The binder covered a mostly helical surface of a DUF1572 domain-containing protein from Bacteroidota, where charged and polar side chains lie among a few hydrophobic ones. It was a helical minibinder of 80 residues, and each step mutated the best design so far, called the parent. Structures and binding outcomes alike came from computation, and nothing was measured.

Target sequence: MNIEDIKGVRTQFEYYRTLADKTILIFSQDELNHKVSDGSNSIAMIMRHITGNLLSRFTNFFTEDGDKPWRNRDDEFQDGIYDKHELITNWDKAWNVLFQTLDSITEENINTVVKIRNQNHTVAEALYRQLAHYPYHIGQIVFIGKMIRNTEWQSLSIPKNMSKEYNKEVYNYTK

Starting binder: SRKERENRKINAGYLAAVIELRFETRMAREKARKSGSPGDEARFQELKSRLSALAREFRQVAIEQGNDDAVEIADYLAGL

This is the structural model for those sequences.
């Protein structure tokens, strides 16, 4: 990996953040905290997970292990109602730490070996690890958002005559 | 309500457009910074100007809706 490859990595992180923001910023606090089913993760929980992961991996990227002692992954997924303003503020802060880290990569430090959970990574390996990780979770955010907003998905699950005569169809089915 | 659903659609449209333009503006900033080219700098400044205008338009729509959260988001998106 050379300095020019950092442009491509930055573009991909910017793209996926943008994709997530299109879902996140239009939802109310209640929608961000909505769980599709018991045992599923809300958008808010996934945001907290990505935020915690970003801060853990990229705070003091060159000098500290990417698995910080203060990071609590289980807490990121703990049940609760999270404040929308706080979610977005922390989300933005965490992404900015990543982008500042990318800006700090030079020809002099790009060959540094960093640690994640005490295992050696090149700068390239550390970046690719996260470039595989965040799109996975951002796909989850987008999918949950579509499930919450998409009345077409619900319409595909409901027979056409049931949607026209909703109370009548529900009455007949529940007997 | 119908008005709330209409406002959500309007805001989703603005958010998608502002967020996409913000992404393009950030990419243009990176290109200008790396190249130092006057043409790339002019493109960046053009996109930045368009972003500010679109975010301001969204902000005004949010004010008319009485939606303080959307106003805050519009102000946030106006910056890079």
């Amino acid at each position: 990996m050379n300095i020019e490859d950092i442009k491509g990595v930055r573009t991909q992180f910017e793209y996926y953040r943008t994709l997530a923001d299109k879902t996140i910023l239009i939802f109310s606090q209640d929608e961000l905290n909505h769980k599709v089913s018991d045992g599923s993760n809300s958008i808010a929980m996934i945001m907290r997970h990505i935020t915690g992961n970003l801060l853990s991996r990229f705070t003091n990227f060159f000098t500290e292990d990417g698995d910080k002692p203060w990071r609590n992954r289980d807490d990121e997924f703990q049940d609760g109602i999270y404040d929308k303003h706080e979610l977005i503020t922390n989300w933005d802060k965490a992404w900015n730490v990543l982008f500042q880290t990318l800006d700090s990569i030079t020809e002099e430090n790009i060959n540094t070996v960093v640690k994640i959970r005490n295992q050696n990574h090149t700068v390239a390996e550390a970046l690719y690890r996260q470039l595989a990780h965040y799109p996975y979770h951002i796909g989850q955010i987008v999918f949950i958002g579509k499930m919450i907003r998409n009345t077409e998905w619900q319409s595909l699950s409901i027979p056409k005559n049931m949607s026209k005569e909703y109370n009548k169809e529900v009455y007949n089915y529940t007997k | 309500s119908r008005k709330e659903r209409e406002n959500r659609k309007i805001n989703a449209g603005y958010l998608a457009a502002v967020i996409e333009l913000r992404f393009e503006t950030r990419m243009a900033r990176e290109k200008a910074r790396k190249s130092g080219s006057p043409g790339d700098e002019a493109r960046f400044q053009e996109l930045k100007s368009r972003l500010s205008a679109l975010a301001r338009e969204f902000r005004q729509v949010a004010i008319e809706q009485g939606n303080d959260d959307a106003v805050e988001i519009a102000d946030y998106l106006a910056g890079l």

## Step 1: E20W and F23I

E20W and F23I changed the binder's first helix. The starting design could not be placed reliably on the target, so Glu20 and Phe23 had no assignable contacts. Here the pair lowered predicted binding. The variant's placement was also uncertain, leaving no structural explanation, and both mutations were dropped.

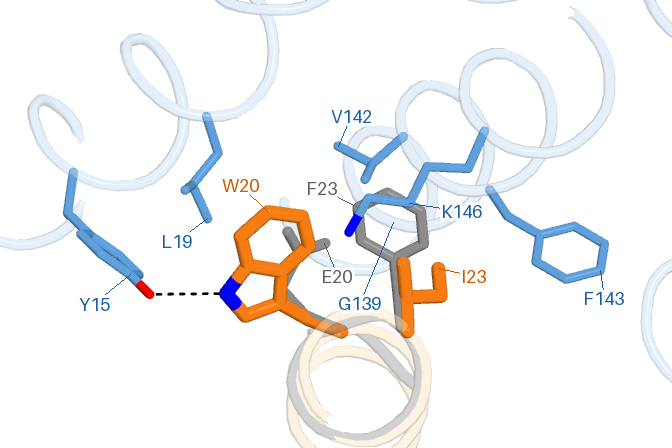
E20W and F23I near target Tyr15, Leu19 and Phe143, with the old binder overlaid on the new pose, old side chains gray, new ones orange and target residues blue. The close-ups each come from a single predicted structure, whose polar contacts are dashed; only those that persist from model to model count as bonds in the text.

## Step 2: I19V

I19V removed one carbon from Ile19 in helix 1 of the still unplaced binder. The predicted outcome for binding was an improvement. The binder now took a defined position, with its Val19 against target Thr18 and Lys22, suggesting that isoleucine had been too bulky there. This variant became the parent.

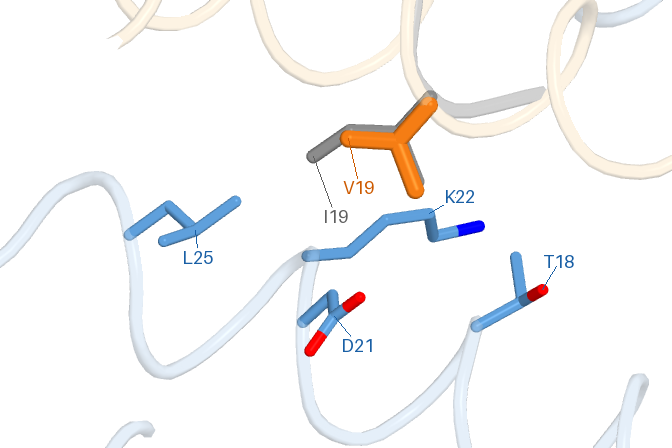
I19V beside target Thr18 and Lys22, with the old binder overlaid on the new pose.

## Step 3: M27F

M27F replaced binder Met27, in helix 1, which lay against target Thr11 and Glu14. With this mutation, recognition of the target was predicted to deteriorate sharply. The binder no longer had a reliable placement, perhaps because a rigid ring could not fit where flexible methionine had. Met27 stayed.

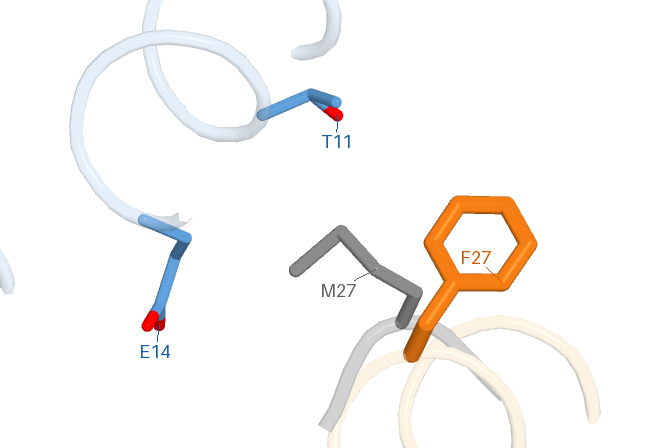
M27F with target Thr11 and Glu14.

## Step 4: E72F

E72F altered binder helix 3, where Glu72 touched target His85 and hydrogen-bonded to it. Here the mutation greatly raised predicted binding. Phe72 rested on target His85 and Ile88, probably covering them better than a charged side chain could. The binder also shifted: its Asp69 gained contact with target Lys84 and a hydrogen bond to His85, although its Tyr76 lost a hydrogen bond to target Asp92 and its Arg33 neared the like-charged target Arg10. E72F was carried forward.

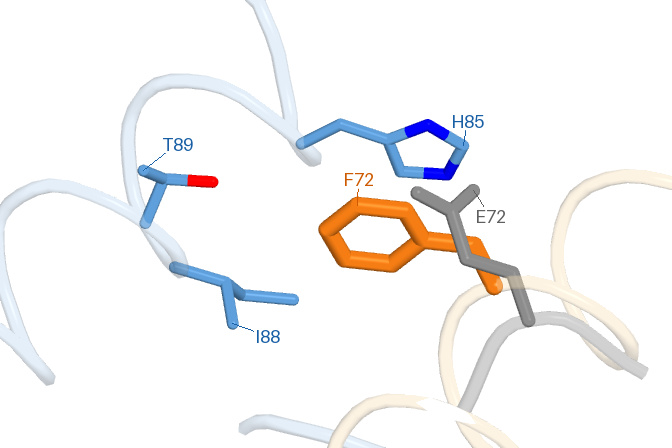
E72F with target His85, Ile88 and Thr89.

## Step 5: E20D

E20D shortened binder Glu20, which formed a salt bridge with target Lys22. The computed outcome for binding was essentially no change. Asp20 made the same bridge, so either acid apparently had enough reach. The parent was retained.

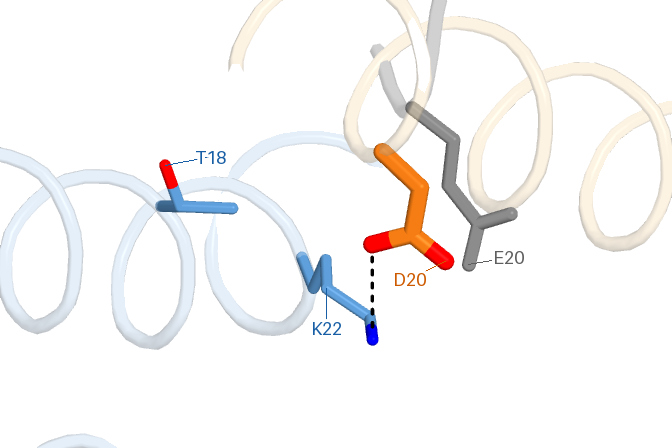
E20D with target Thr18 and Lys22.

## Step 6: R33K

R33K replaced binder Arg33, a helix 1 residue that formed a salt bridge with target Asp103 but sat near target Arg10. With lysine there, recognition was expected to continue much as before. Lys33 only grazed Asp103, while binder Lys34 gained contact with target Lys7. Losing an attraction and a repulsion together may have evened out. Arg33 stayed.

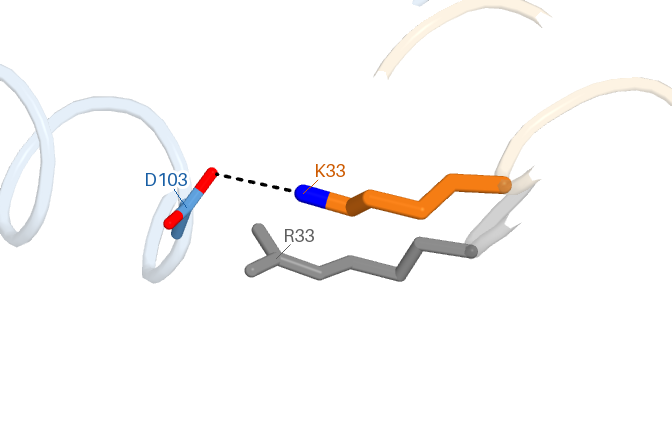
R33K with target Asp103.

## Step 7: M27F

M27F was made on the parent carrying Phe72, in which Met27 still touched target Thr11 and Glu14. Here it lowered predicted binding. The binder moved, and its Phe27 merely brushed Thr11, suggesting that the ring followed this surface less well than methionine. The mutation was discarded.

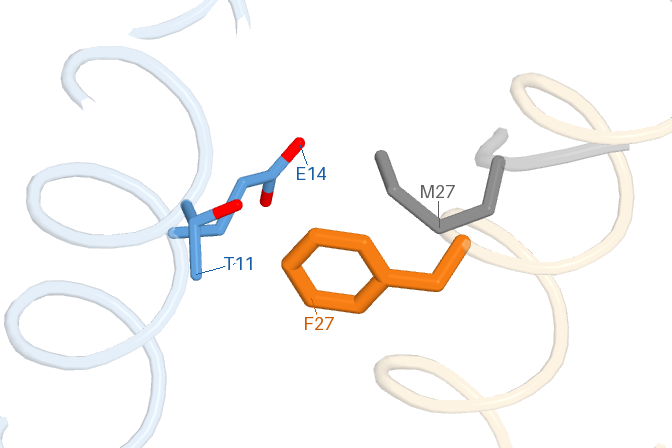
M27F beside target Thr11 and Glu14.

## Step 8: F72L

F72L exchanged the binder's ring on target His85 and Ile88 for a smaller, branched side chain. The predicted outcome for binding was a steep decline. The pose shifted, and Leu72 found no lasting contact. Hydrophobicity alone seemed insufficient without the reach or flat face of phenylalanine, which was kept.

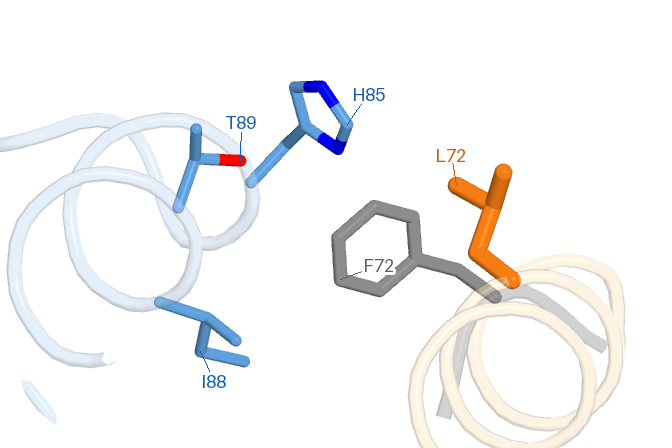
F72L with target His85, Ile88 and Thr89.

## Step 9: L15I

L15I changed binder Leu15, in helix 1, which sat against target Leu25 and Ile26. With this mutation, recognition was predicted to improve. Ile15 touched the same residues in a shifted pose. Branching nearer the backbone may have suited this hydrophobic patch, though the contacts alone did not explain the gain. L15I joined the parent.

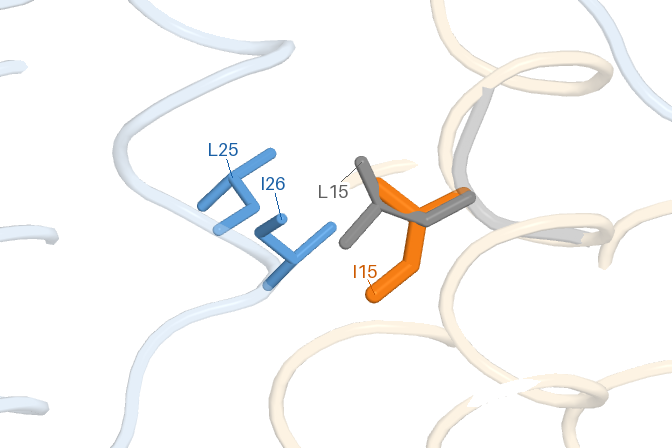
L15I beside target Leu25 and Ile26, with the old binder overlaid on the new pose.

## Step 10: F23K and R50H

F23K and R50H were made together. Binder Phe23 lay across target Glu14, Tyr15 and Thr18, and binder Arg50, in helix 2, formed a salt bridge with target Glu169. Here the pair kept predicted binding about steady.

Lys23 still touched Glu14 and Thr18, probably through its hydrocarbon stem, while His50 lost the bridge and met target Glu165. Binder Arg22 gained a salt bridge to target Asp92, and binder Tyr76 a hydrogen bond to it, possibly offsetting the losses. Neither mutation was kept.

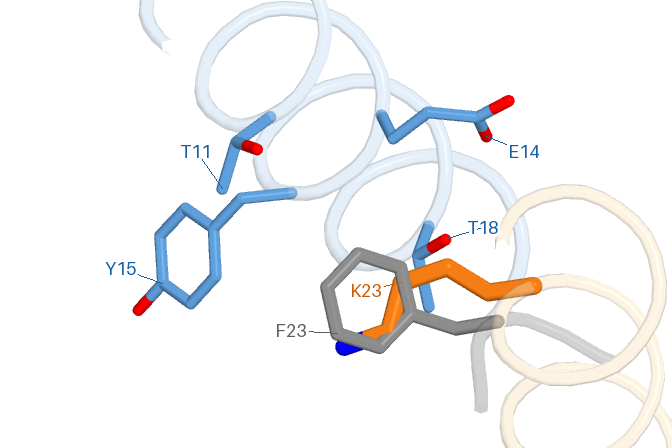
F23K with target Glu14, Tyr15 and Thr18.

## Step 11: E20D

E20D was applied to the parent carrying Ile15, where Glu20 still paired with target Lys22. The modelled outcome for binding was no appreciable change. Asp20 preserved the salt bridge, again suggesting that the acid's length mattered little. Glu20 remained.

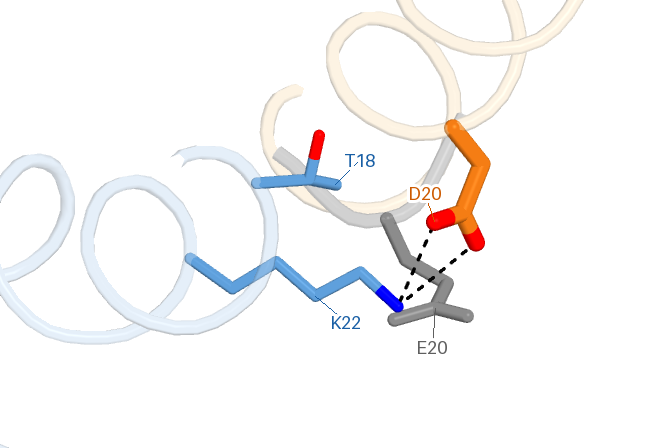
E20D beside target Thr18 and Lys22.

## Step 12: L47H and D69P

L47H and D69P altered binder helices 2 and 3. Leu47 had no stable target contact, whereas Asp69 lay against target Lys84 in a salt bridge and hydrogen-bonded to target His85. With both mutations, recognition was predicted to deteriorate.

Neither new residue held a contact. Binder Arg33 also lost its bridge to target Asp103, although binder Glu20 gained packing against target Lys22 and Glu169, and binder Lys34 paired with target Glu4. Proline removed polar links and may have strained its helix, but L47H could also have contributed. Both were dropped.

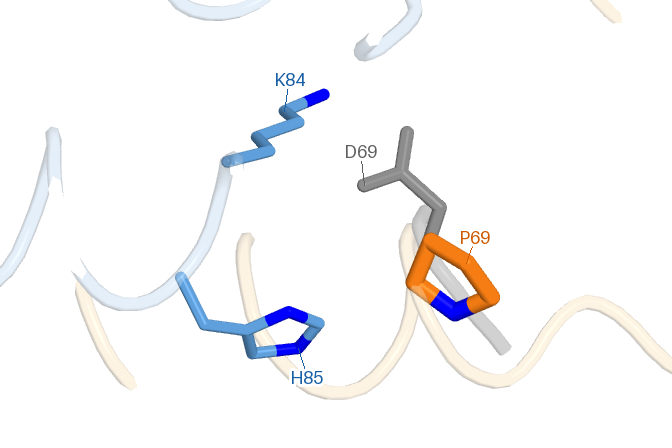
D69P with target Lys84 and His85.

## Step 13: V19A and K34D

V19A and K34D both fell in binder helix 1, where Val19 touched target Lys22 and Lys34 had no steady partner. Here the pair raised predicted binding.

Ala19 still touched Lys22, and Asp34 settled against target Lys7 in a salt bridge. Binder Arg26 gained contact with target Glu14, and binder Tyr76 met and hydrogen-bonded to target Asp21. Alanine may have allowed a closer approach while aspartate supplied a complementary charge, but their effects could not be separated. Both were carried forward.

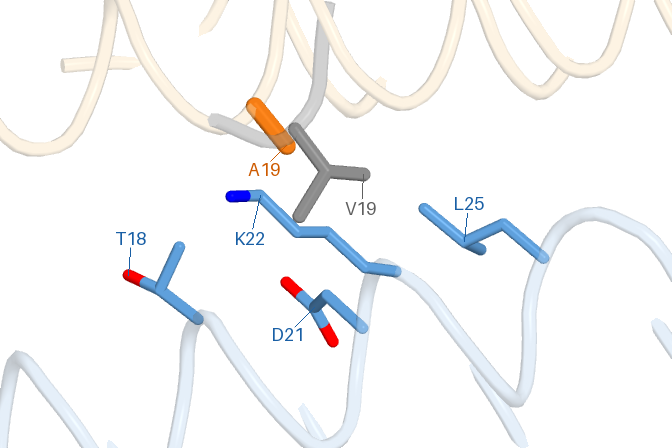
V19A with target Thr18, Asp21, Lys22 and Leu25.

## Step 14: Y76W

Y76W enlarged binder Tyr76, in helix 3, which hydrogen-bonded to target Arg17 and Asp21 and lay against Asp21, Leu25, Ile88 and Asp92. The predicted outcome for binding was a decline. Trp76 touched all these residues but made neither hydrogen bond, and binder Arg26 lost its packing against target Glu14. The hydroxyl was probably worth more than a larger ring, and Tyr76 stayed.

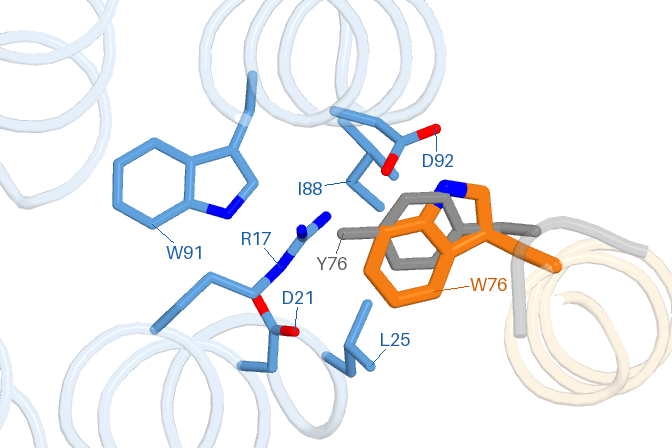
Y76W with target Arg17, Asp21, Leu25, Ile88 and Asp92.

## Step 15: L54I

L54I changed binder Leu54, a helix 2 residue with no persistent target contact. With this mutation, recognition was expected to continue largely unaltered. Ile54 made no steady contact either, which likely explained the indifference. The parent was retained.

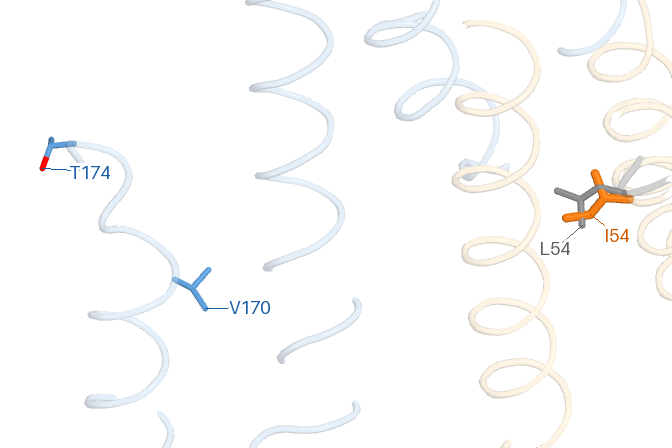
L54I with target Val170 and Thr174.

## Step 16: E30D

E30D shortened binder Glu30, in helix 1, which lay against target Arg10 in a salt bridge, near the like-charged target Asp103. Here the mutation kept predicted binding roughly level. Asp30 held the bridge but lost both the packing and the repulsion, which may have cancelled. Glu30 was kept.

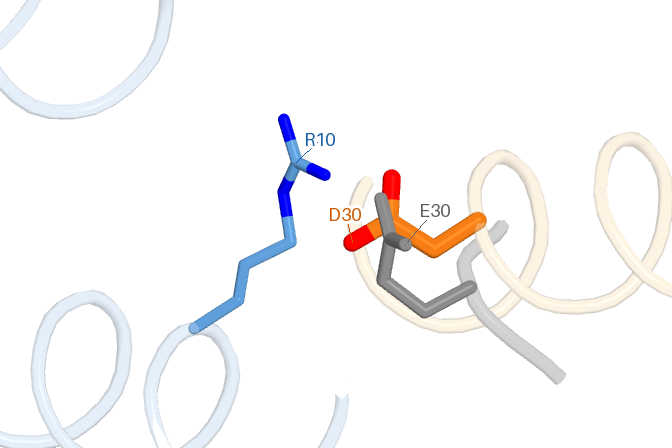
E30D with target Arg10.

## The final design

The best design came from step 13 and differed from the start by L15I, I19A, K34D and E72F. Its predicted binding was far better than the start's, and its interface was modelled with confidence.

Final binder: SRKERENRKINAGYIAAVAELRFETRMAREKARDSGSPGDEARFQELKSRLSALAREFRQVAIEQGNDDAVFIADYLAGL

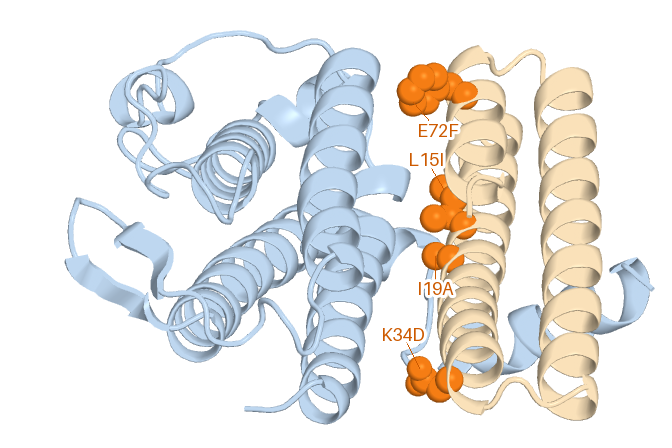
The whole final complex, with the target pale blue, the binder pale orange and side chains that differ from the start as orange spheres.

## What the predictions favored

Binder helices 1 and 3 carried the interface. In helix 1, the predictions favored isoleucine at position 15 against target Leu25 and Ile26, a small side chain at 19 beside target Lys22, and flexible methionine at 27 over target Thr11 and Glu14. In helix 3, they favored phenylalanine at 72 on target His85 and Ile88, and tyrosine at 76 for hydrogen bonds to target Arg17 and Asp21.

Around these, binder acids at 20, 30, 34 and 69 paired with target Lys22, Arg10, Lys7 and Lys84, respectively. Either acid served at 20 and 30, while the evidence for 34 and 69 came only from paired mutations. Conservative swaps at binder positions 33 and 54 made little difference.

The predictions argued against isoleucine at binder position 19, phenylalanine at 27, leucine or glutamate at 72, and tryptophan at 76. They also disfavored E20W with F23I, and L47H with D69P, each tested only as a pair.